# Fitting an antibody to the surface of an ankyrin repeat protein

A binder that settles on a mixed protein surface has to cover nonpolar side chains, complement charged ones, and replace the hydrogen bonds that exposed backbone loses when water is displaced. This was the problem posed by a largely helical site on an ankyrin repeat protein from Vitrella brassicaformis. All structures and outcomes here were computed, not measured, and real binding may differ.

Target sequence: MADEYEVVEALFKAAEKGECASVTQMIKTHGVAILDKRNDSGNTPFLAALDEVGAMQVMYDAYGPSILKQTDKLGRTAMHEAALLGKLAAVNQLLEWDPKLIDARDITDTAKRRTLTHRPLRAA

Starting antibody Fv: VH: QVQLQESGPGLVKPSETLSLTCAVSGHSIDNRYHWGWIRQPPGRGLEWIGSIIATGISFTNPSLKSRATISVDTSKNQFSLKLNSVTAADTAVYYCARLIGNTNPIDYWGQGTLVTVSS VL: DIQLTQSPSFLSASVGDRVTIICRASQGIDDYLAWYQQKPGKAPKLLIYAADKLESGVPSRFSGSGSGTEFTLTISSLQPEDFATYYCQQGWTSLWTFGQGTKVEIK

The predicted pose of the binder on its target:
Amino acid sequence: MADEYEVVEALFKAAEKGECASVTQMIKTHGVAILDKRNDSGNTPFLAALDEVGAMQVMYDAYGPSILKQTDKLGRTAMHEAALLGKLAAVNQLLEWDPKLIDARDITDTAKRRTLTHRPLRAA
Amino acid sequence: QVQLQESGPGLVKPSETLSLTCAVSGHSIDNRYHWGWIRQPPGRGLEWIGSIIATGISFTNPSLKSRATISVDTSKNQFSLKLNSVTAADTAVYYCARLIGNTNPIDYWGQGTLVTVSS
Amino acid sequence: DIQLTQSPSFLSASVGDRVTIICRASQGIDDYLAWYQQKPGKAPKLLIYAADKLESGVPSRFSGSGSGTEFTLTISSLQPEDFATYYCQQGWTSLWTFGQGTKVEIK
């Protein structure tokens, strides 16, 4: 059997590359709790998948909306990171799931707030 | 318009398996929604049994996890519940349901089907 | 597991009364809380989603408030058709739970 390190590493690779069928199968095999695992950078699979909204959707569907509150080791959520890094598709998808994320202030990072407020909110 | 309809035997003997199917019309079973089973014993409150998404990932109330199996057949646009080893305590109205969107409410309920567990 | 506790479990009220029902969650669920109305022999009906959003077709006398761990359903002026049982439900995680219910009866 693959050890835990190999399984977790494969999950992060699949999430980062948008391999939705692989992510789905790993959740089925190992349970939704595998989405709480962290890579060496301190990211969860959801936080690592900001380039791949399809993979984000798979994980959101299985985990539920509480996945939106997962944070990296600096306390930044997926919305904070997506906005900071200019991941437009991820920002739009996150706002479709929870429009309140445009106004979220879970820390006092003004740069993140300015980035969010400069982006137009897409109509649903 | 989305409609959900439960079907299955209304009477099940103790120790046997309760088996129900929910037929979905007006919408294809897809990954954006959870498809759930909720029950209500006569005169009692609602109890979530479990749910499933189109890929087959399922979630079950921990109190029922050893006995309950939820499955989906996307080709038939149906999802199902099997509850093993039933007792009189499993007598209830069983509802199937769809949960939607970014707020996760139940927006469509079946009409409910009474299942009585009796010898 | 996220447990939801409603209070009161039972209340007796008159037409025209203002009715308030509280739902408390065992941990924070942001605003991922819904309210349902159920009449005898019928499936539950969605009233409120996202803690405070009124479902289409629901009368404006119903309102919801709260976030985090404490939520309130209010009926501003109770009508004869509002005598029913009310349930809260959380959708924060994939292990959904319901409150135990609040039965509203005619005084």
């Amino acid at each position: 059997m693959a050890d835990e390190y190999e399984v977790v590493e494969a999950l992060f690779k699949a999430a980062e590359k948008g391999e939705c069928a692989s992510v789905t199968q790993m959740i089925k095999t190992h349970g939704v709790a595998i989405l709480d695992k962290r890579n060496d950078s301190g990211n969860t699979p959801f936080l690592a998948a900001l380039d791949e909204v399809g993979a984000m959707q798979v994980m959101y569907d299985a985990y539920g909306p509480s996945i939106l509150k997962q944070t990296d080791k600096l306390g930044r959520t997926a919305m904070h990171e997506a906005a900071l890094l200019g991941k437009l598709a991820a920002v739009n998808q996150l706002l479709e799931w929870d429009p309140k994320l445009i106004d979220a202030r879970d820390i006092t990072d003004t740069a993140k707030r300015r980035t969010l407020t400069h982006r137009p909110l897409r109509a649903a | 318009q989305v409609q959900l309809q439960e079907s299955g035997p209304g009477l099940v003997k103790p120790s046997e398996t309760l088996s129900l199917t929910c037929a979905v019309s007006g919408h294809s079973i897809d990954n954006r929604y959870h498809w759930g089973w909720i029950r209500q014993p006569p005169g009692r409150g609602l109890e979530w049994i479990g749910s499933i998404i189109a890929t087959g990932i399922s979630f079950t109330n921990p109190s029922l996890k050893s006995r309950a199996t939820i499955s989906v057949d996307t080709s038939k646009n149906q999802f199902s519940l099997k509850l093993n080893s039933v007792t009189a305590a499993d007598t209830a109205v069983y509802y199937c349901a769809r949960l939607i969107g970014n707020t996760n409410p139940i927006d469509y309920w079946g009409q409910g089907t009474l299942v009585t567990v009796s010898s | 597991d996220i447990q939801l506790t409603q209070s009161p479990s039972f209340l007796s009220a008159s037409v025209g009364d203002r009715v308030t029902i509280i739902c408390r969650a065992s941990q924070g669920i942001d605003d991922y809380l819904a309210w349902y109305q159920q009449k005898p022999g019928k499936a539950p009906k969605l009233l409120i989603y996202a803690a405070d959003k009124l479902e289409s077709g629901v009368p404006s006398r119903f309102s919801g408030s709260g976030s985090g761990t404490e939520f309130t359903l209010t009926i501003s002026s109770l009508q004869p058709e509002d005598f029913a049982t009310y349930y809260c439900q959380q959708g924060w995680t994939s292990l959904w739970t319901f409150g135990q219910g609040t039965k509203v009866e005619i005084k």

Antibody residues carry the prefix H: or L: for the heavy or light chain, and target residues have no prefix. Numbering runs sequentially along each chain and follows no antibody scheme.

In the starting model, CDR-H2 lay against T24, I27, K28, V32, D61 and A62, while CDR-H3 reached W97. The light chain covered P65, S66 and K69 and approached the charged pair D98 and K100. Each trial was built on the best design so far and compared with it.

## CDR-H2 and the light-chain loops

Trial 1 combined H:I57N, L:D30E and L:W92S. H:I57 had rested against I27, K28 and A62, and L:D30 had formed a salt bridge with K100 near the like-charged D98. L:W92 had covered P65, S66 and K69, with a backbone hydrogen bond to S66. Once these mutations were in the sequence, predicted affinity was far lower, and they were discarded. The antibody could no longer be placed reliably. Trading two large hydrophobic residues for small polar ones plausibly cost buried surface, although no single mutation could be blamed.

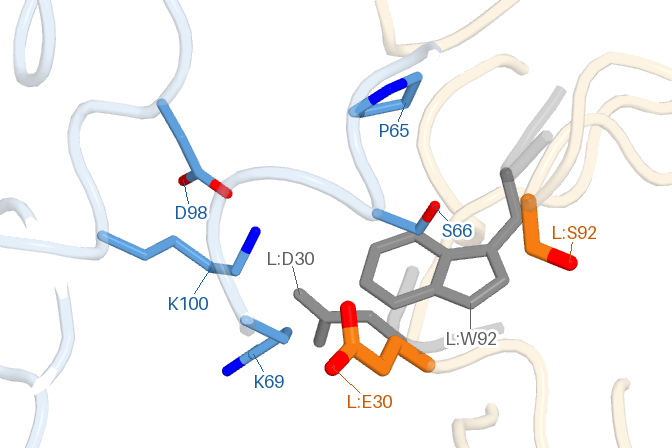
L:W92S and L:D30E near P65, S66, K69, D98 and K100, overlaid on the earlier pose, with old side chains gray, new ones orange and target residues blue. Throughout, dashed lines are the polar contacts of just the one model drawn; only those that persist from model to model count as bonds in the text.

Trial 2 introduced H:I57R, H:N104E and L:Y32Q. H:I57 had occupied the patch around I27, H:N104 had grazed P65, and L:Y32 had leaned on P65 while hydrogen bonding to D98. The sequence containing these mutations was predicted to bind much more loosely and was set aside. Its position on the target was uncertain. Placing charges beside nonpolar surface and removing an aromatic ring could each have contributed.

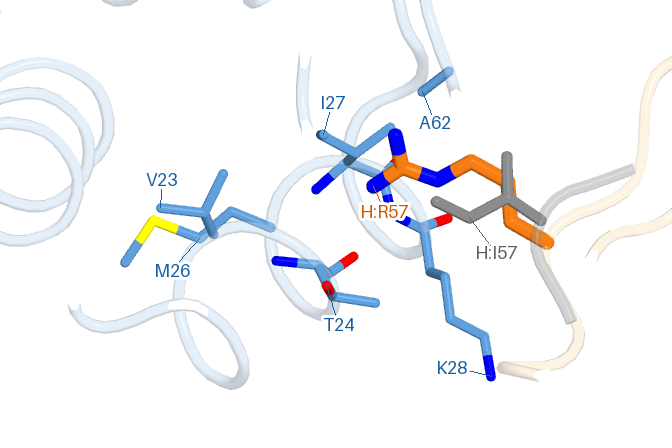
H:I57R among T24, I27, K28 and A62, overlaid on the earlier pose.

Trial 3 made H:T55D, L:Y32R and L:S94E. H:T55 had touched T24 and hydrogen bonded through its backbone to K28, L:Y32 had bridged P65 and D98, and L:S94 had hydrogen bonded to the backbone of A62 and Y63. With these mutations present, the modelled hold on the target loosened sharply, and the starting design was retained. No dependable arrangement emerged. Opposite charges lay near positions H:55 and L:32, but any attraction may have been outweighed by the cost of stripping water from the newly charged groups.

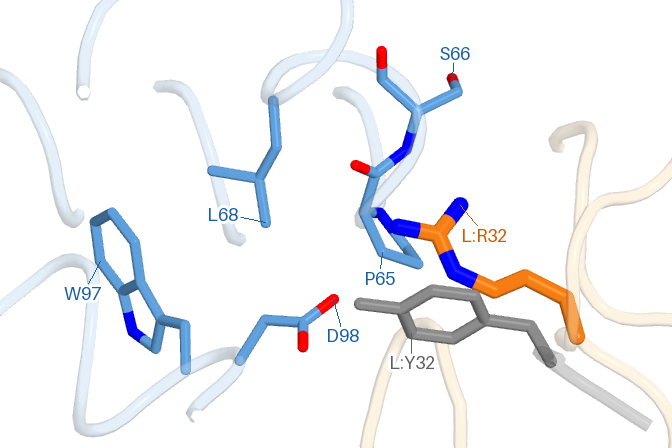
L:Y32R near P65, S66, W97 and D98, overlaid on the earlier pose.

Trial 4 tested L:D30Y alone, replacing the aspartate that sat between an attractive K100 and a repulsive D98. Once the tyrosine was in place, predicted affinity was lower, and the mutation was dropped. Here too the binding geometry was unresolved. The result suggested that the salt bridge was worth more than relief from the neighbouring negative charge, though the ring's bulk may also have mattered.

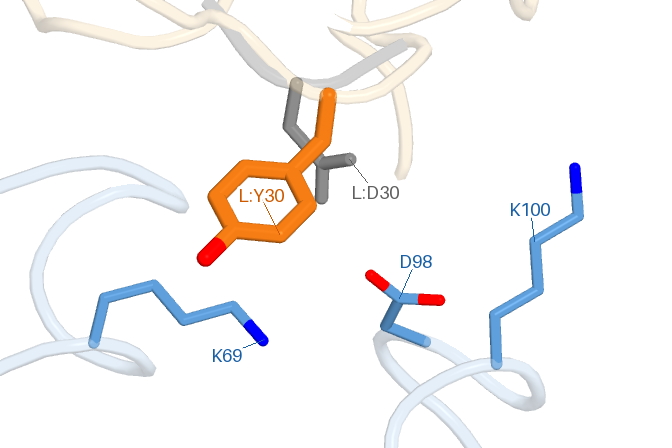
L:D30Y beside K69, D98 and K100.

## The heavy-chain loops around Y60 and W97

Trial 5 made H:G101Q in CDR-H3, where the glycine had only brushed Y60. The sequence containing the glutamine was predicted to bind far more tightly and became the best design so far. The new side chain lay against Y60 and hydrogen bonded to Q57. Glutamine offers a short hydrocarbon stem ending in a neutral amide, so it probably filled vacant space beside the ring while satisfying a polar partner.

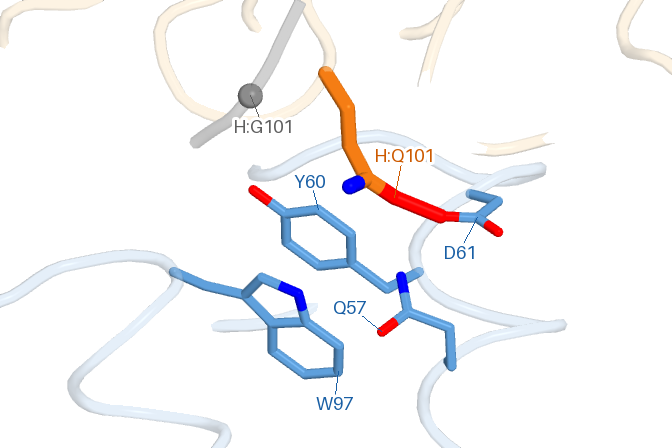
H:G101Q with Q57, Y60, D61 and W97.

Trial 6 changed the next residue with H:N102L. The asparagine had rested on W97. With leucine there, the predicted hold loosened greatly, and the mutation was not kept. Leucine still met W97, but H:T55 lost its backbone hydrogen bond to K28 and H:N104 lost contact with P65. A hydrophobic side chain would ordinarily suit tryptophan, so the difficulty may have lain in how this version of the loop accommodated it.

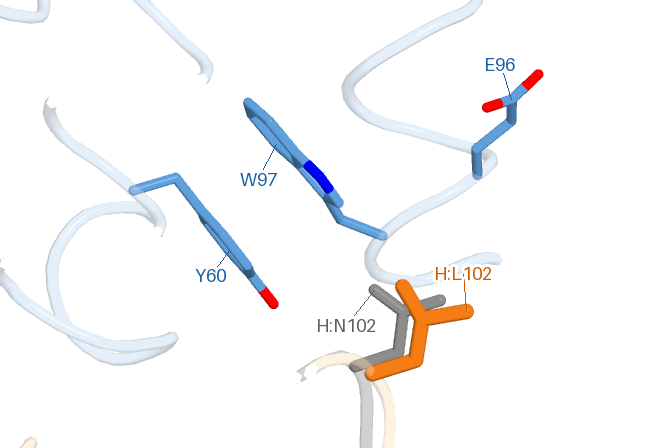
H:N102L with Y60, E96 and W97.

Trial 7 made H:I53V, shortening a CDR-H2 side chain that had pressed against D61. Once valine was in the sequence, computed affinity was much lower, so isoleucine stayed. Valine scarcely reached D61, and the contacts of H:T55 with K28 and H:N104 with P65 again disappeared. Removing a single carbon seemed enough to change how the heavy chain was seated.

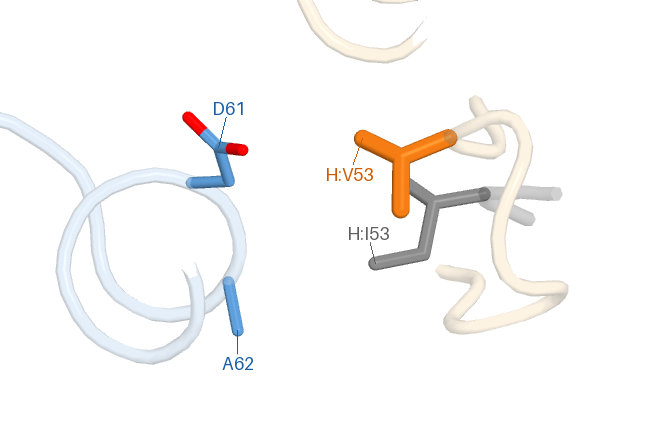
H:I53V beside D61 and A62.

Trial 8 combined H:F59N, H:N102L and H:N104G. The original residues had contacted V32 and A62, W97, and P65, respectively. The sequence containing all three was predicted to bind more tightly, and the set was carried forward. H:N59 kept contact with V32 but not A62, H:L102 lay on W97, and H:G104 made no consistent contact. L:W92 gained a further hydrogen bond from its backbone to S66, while L:S94 lost its bond to A62.

The leucine that had been costly alone was thus acceptable in company. Glycine might have given the loop freedom to accommodate it, but the separate contributions were not established.

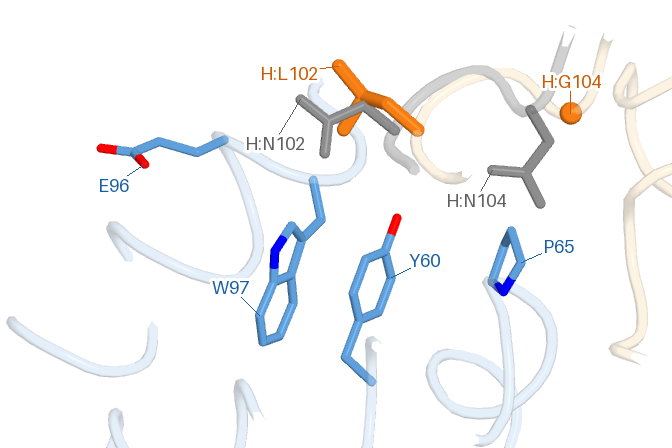
H:N102L and H:N104G with Y60, P65, E96 and W97.

Trial 9 made H:T103Y at a position with no lasting target contact. With the tyrosine present, the modelled hold loosened markedly, and threonine was retained. The ring merely skimmed D98, P99 and K100. H:Q101 exchanged a hydrogen bond to the Y60 backbone for one to D61, while H:I53 lost contact with A62 and H:T55 with T24. The added bulk apparently disturbed the existing fit without finding a useful surface of its own.

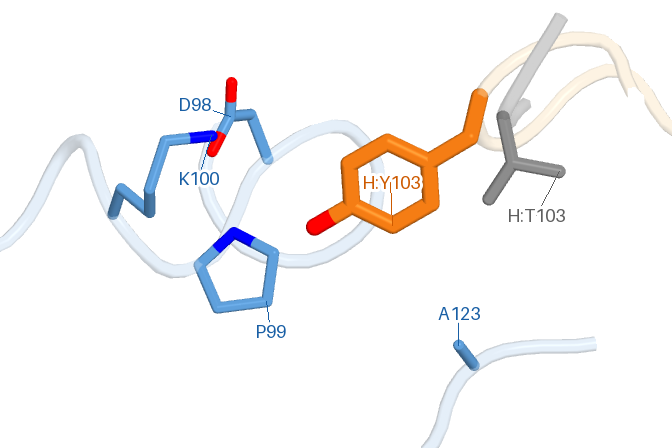
H:T103Y near D98, P99, K100 and A123.

## The surface around P65

Trial 10 brought together H:G56S, L:D30E and L:Y32A. H:G56 had lightly touched K28, L:D30 had paired with K100, and L:Y32 had lain against P65 and bonded to D98. Once these mutations were made, predicted affinity was far lower, and none was kept. The model gave no trustworthy placement. Alanine could replace neither the tyrosine's ring nor its hydroxyl, a plausible cause that could not be separated from the other changes.

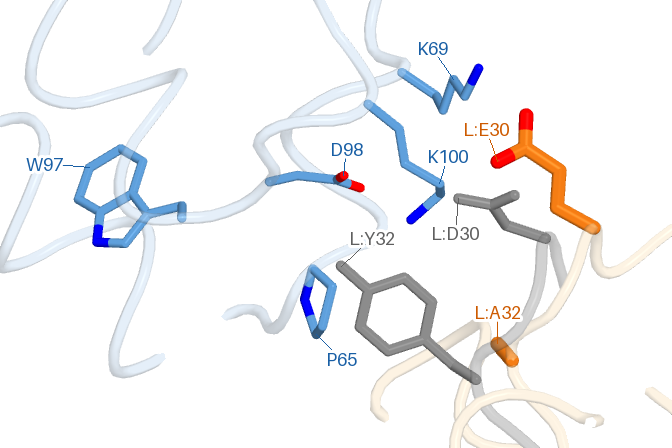
L:D30E and L:Y32A near P65, K69, W97, D98 and K100, overlaid on the earlier pose.

Trial 11 restored the original glycine with H:Q101G. By this stage the glutamine contacted Y60 and G64 and hydrogen bonded to the Y60 backbone. The sequence containing the reversion was predicted to bind far more loosely, so glutamine remained. Without it, no well-defined complex was obtained. Together with trial 5, this showed that the side chain mattered in two different backgrounds, probably by anchoring CDR-H3 beside Y60.

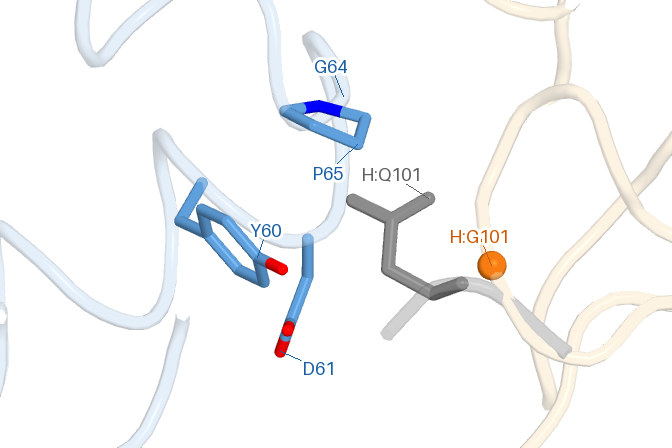
H:Q101G with Y60, D61, G64 and P65, overlaid on the earlier pose.

Trial 12 exchanged one aromatic residue for another with L:W92Y. Tryptophan had spanned P65, S66 and K69 and hydrogen bonded to S66 through its backbone. With tyrosine present, the predicted hold loosened substantially, and the mutation was rejected. Tyrosine preserved the backbone-to-backbone bond and the packing against S66 and K69, but lost P65 and the additional bond to S66. Proline rings stack well on aromatic faces, and the broader indole was probably needed to reach this one.

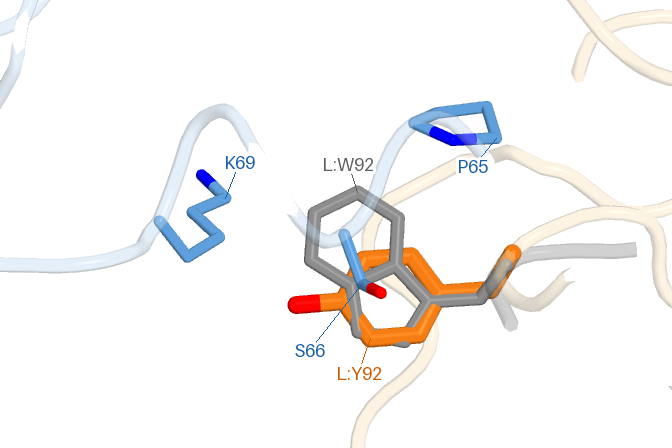
L:W92Y against P65, S66 and K69.

## The base of CDR-H3 and the flanks of the site

Trial 13 made H:P105R, replacing a proline that had no persistent contact with the target. Once arginine was in the sequence, predicted affinity was higher, and this became the best design so far. Arginine made no steady contact either. H:H34 switched from hydrogen bonding with the D61 backbone to packing against that residue, and H:I53 drew away from D61 and A62. These contacts did not explain the gain, which may have come from releasing proline's constraint on the loop.

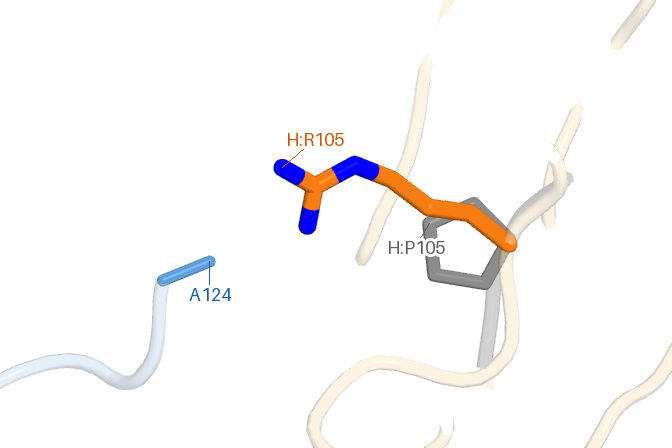
H:P105R shown with the target's A124.

Trial 14 tested H:G56D, where glycine had only grazed K28. The sequence containing the aspartate was predicted to bind about as tightly as before, and it was not adopted. Aspartate lay against K28 and formed a salt bridge with it, and H:H34 regained its bond to the D61 backbone. However, H:T55 lost its backbone hydrogen bond to K28. The lysine appeared to have exchanged one partner for another with little net benefit.

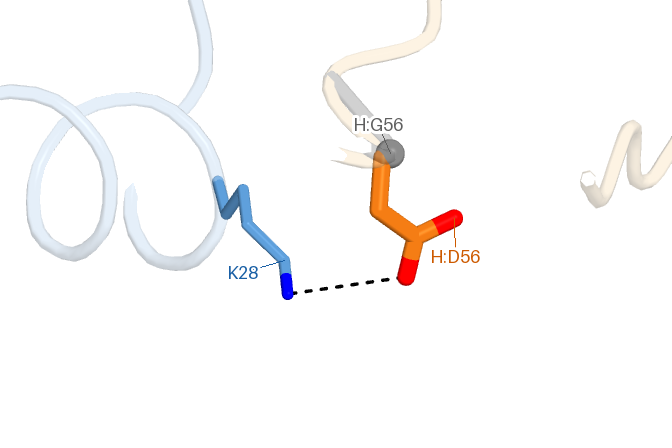
H:G56D beside K28.

Trial 15 combined H:G56A, L:Y32I and L:W92T. H:G56 had sat at the edge of K28, both aromatic residues had covered P65, and L:W92 had also engaged S66 and K69. With these mutations present, the modelled hold loosened greatly, and they were discarded. The antibody's placement became uncertain. Branched side chains probably made poor substitutes for the flat rings around P65, in keeping with trial 12, though their effects were not isolated.

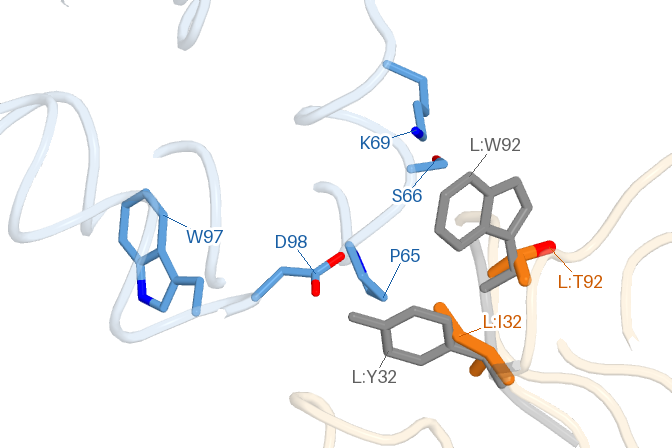
L:W92T and L:Y32I near P65, S66, K69, W97 and D98, overlaid on the earlier pose.

## What the target asks of a binder

The best design overall came from trial 13 and carried H:F59N, H:G101Q, H:N102L, H:N104G and H:P105R on an unchanged light chain. Its interface was modelled with confidence, and it was predicted to bind far more tightly than the starting antibody.

Final sequence: VH: QVQLQESGPGLVKPSETLSLTCAVSGHSIDNRYHWGWIRQPPGRGLEWIGSIIATGISNTNPSLKSRATISVDTSKNQFSLKLNSVTAADTAVYYCARLIQLTGRIDYWGQGTLVTVSS VL: DIQLTQSPSFLSASVGDRVTIICRASQGIDDYLAWYQQKPGKAPKLLIYAADKLESGVPSRFSGSGSGTEFTLTISSLQPEDFATYYCQQGWTSLWTFGQGTKVEIK

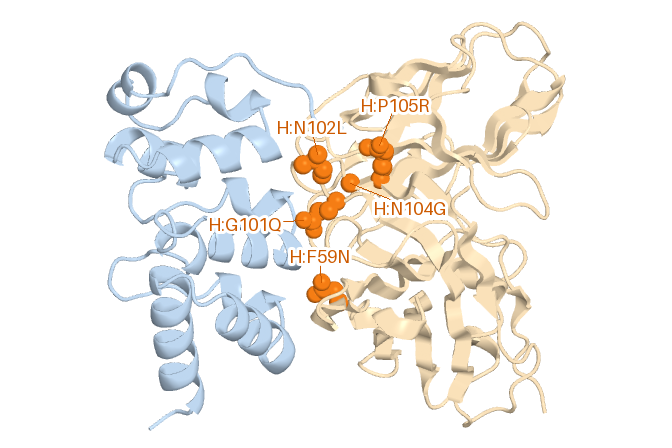
The final complex, with the target pale blue, the binder pale orange and side chains that differ from the start shown as orange spheres.

The predictions favored a neutral, hydrogen-bonding glutamine at H:101, lying along Y60, D61, G64 and P65. They also favored the broad ring of L:W92 over P65, S66 and K69, and an acidic L:D30 pairing with K100 alongside L:D31. An aromatic L:Y32 on P65 and a hydrophobic H:I57 among T24, I27, K28 and A62 completed the main packing, although both were changed only in combinations. Backbone hydrogen bonds from H:T55 to K28 and from L:S94 to Y63 supported the fit. Leucine at H:102 suited W97 only when accompanied by H:F59N and H:N104G, and arginine at H:105 seemed to help indirectly.

The predictions argued against shrinking H:I53, H:Q101 or L:W92, placing a bulky ring at H:103, or giving up the charge at L:30. An extra salt bridge to K28 brought no predicted advantage when it displaced an existing hydrogen bond.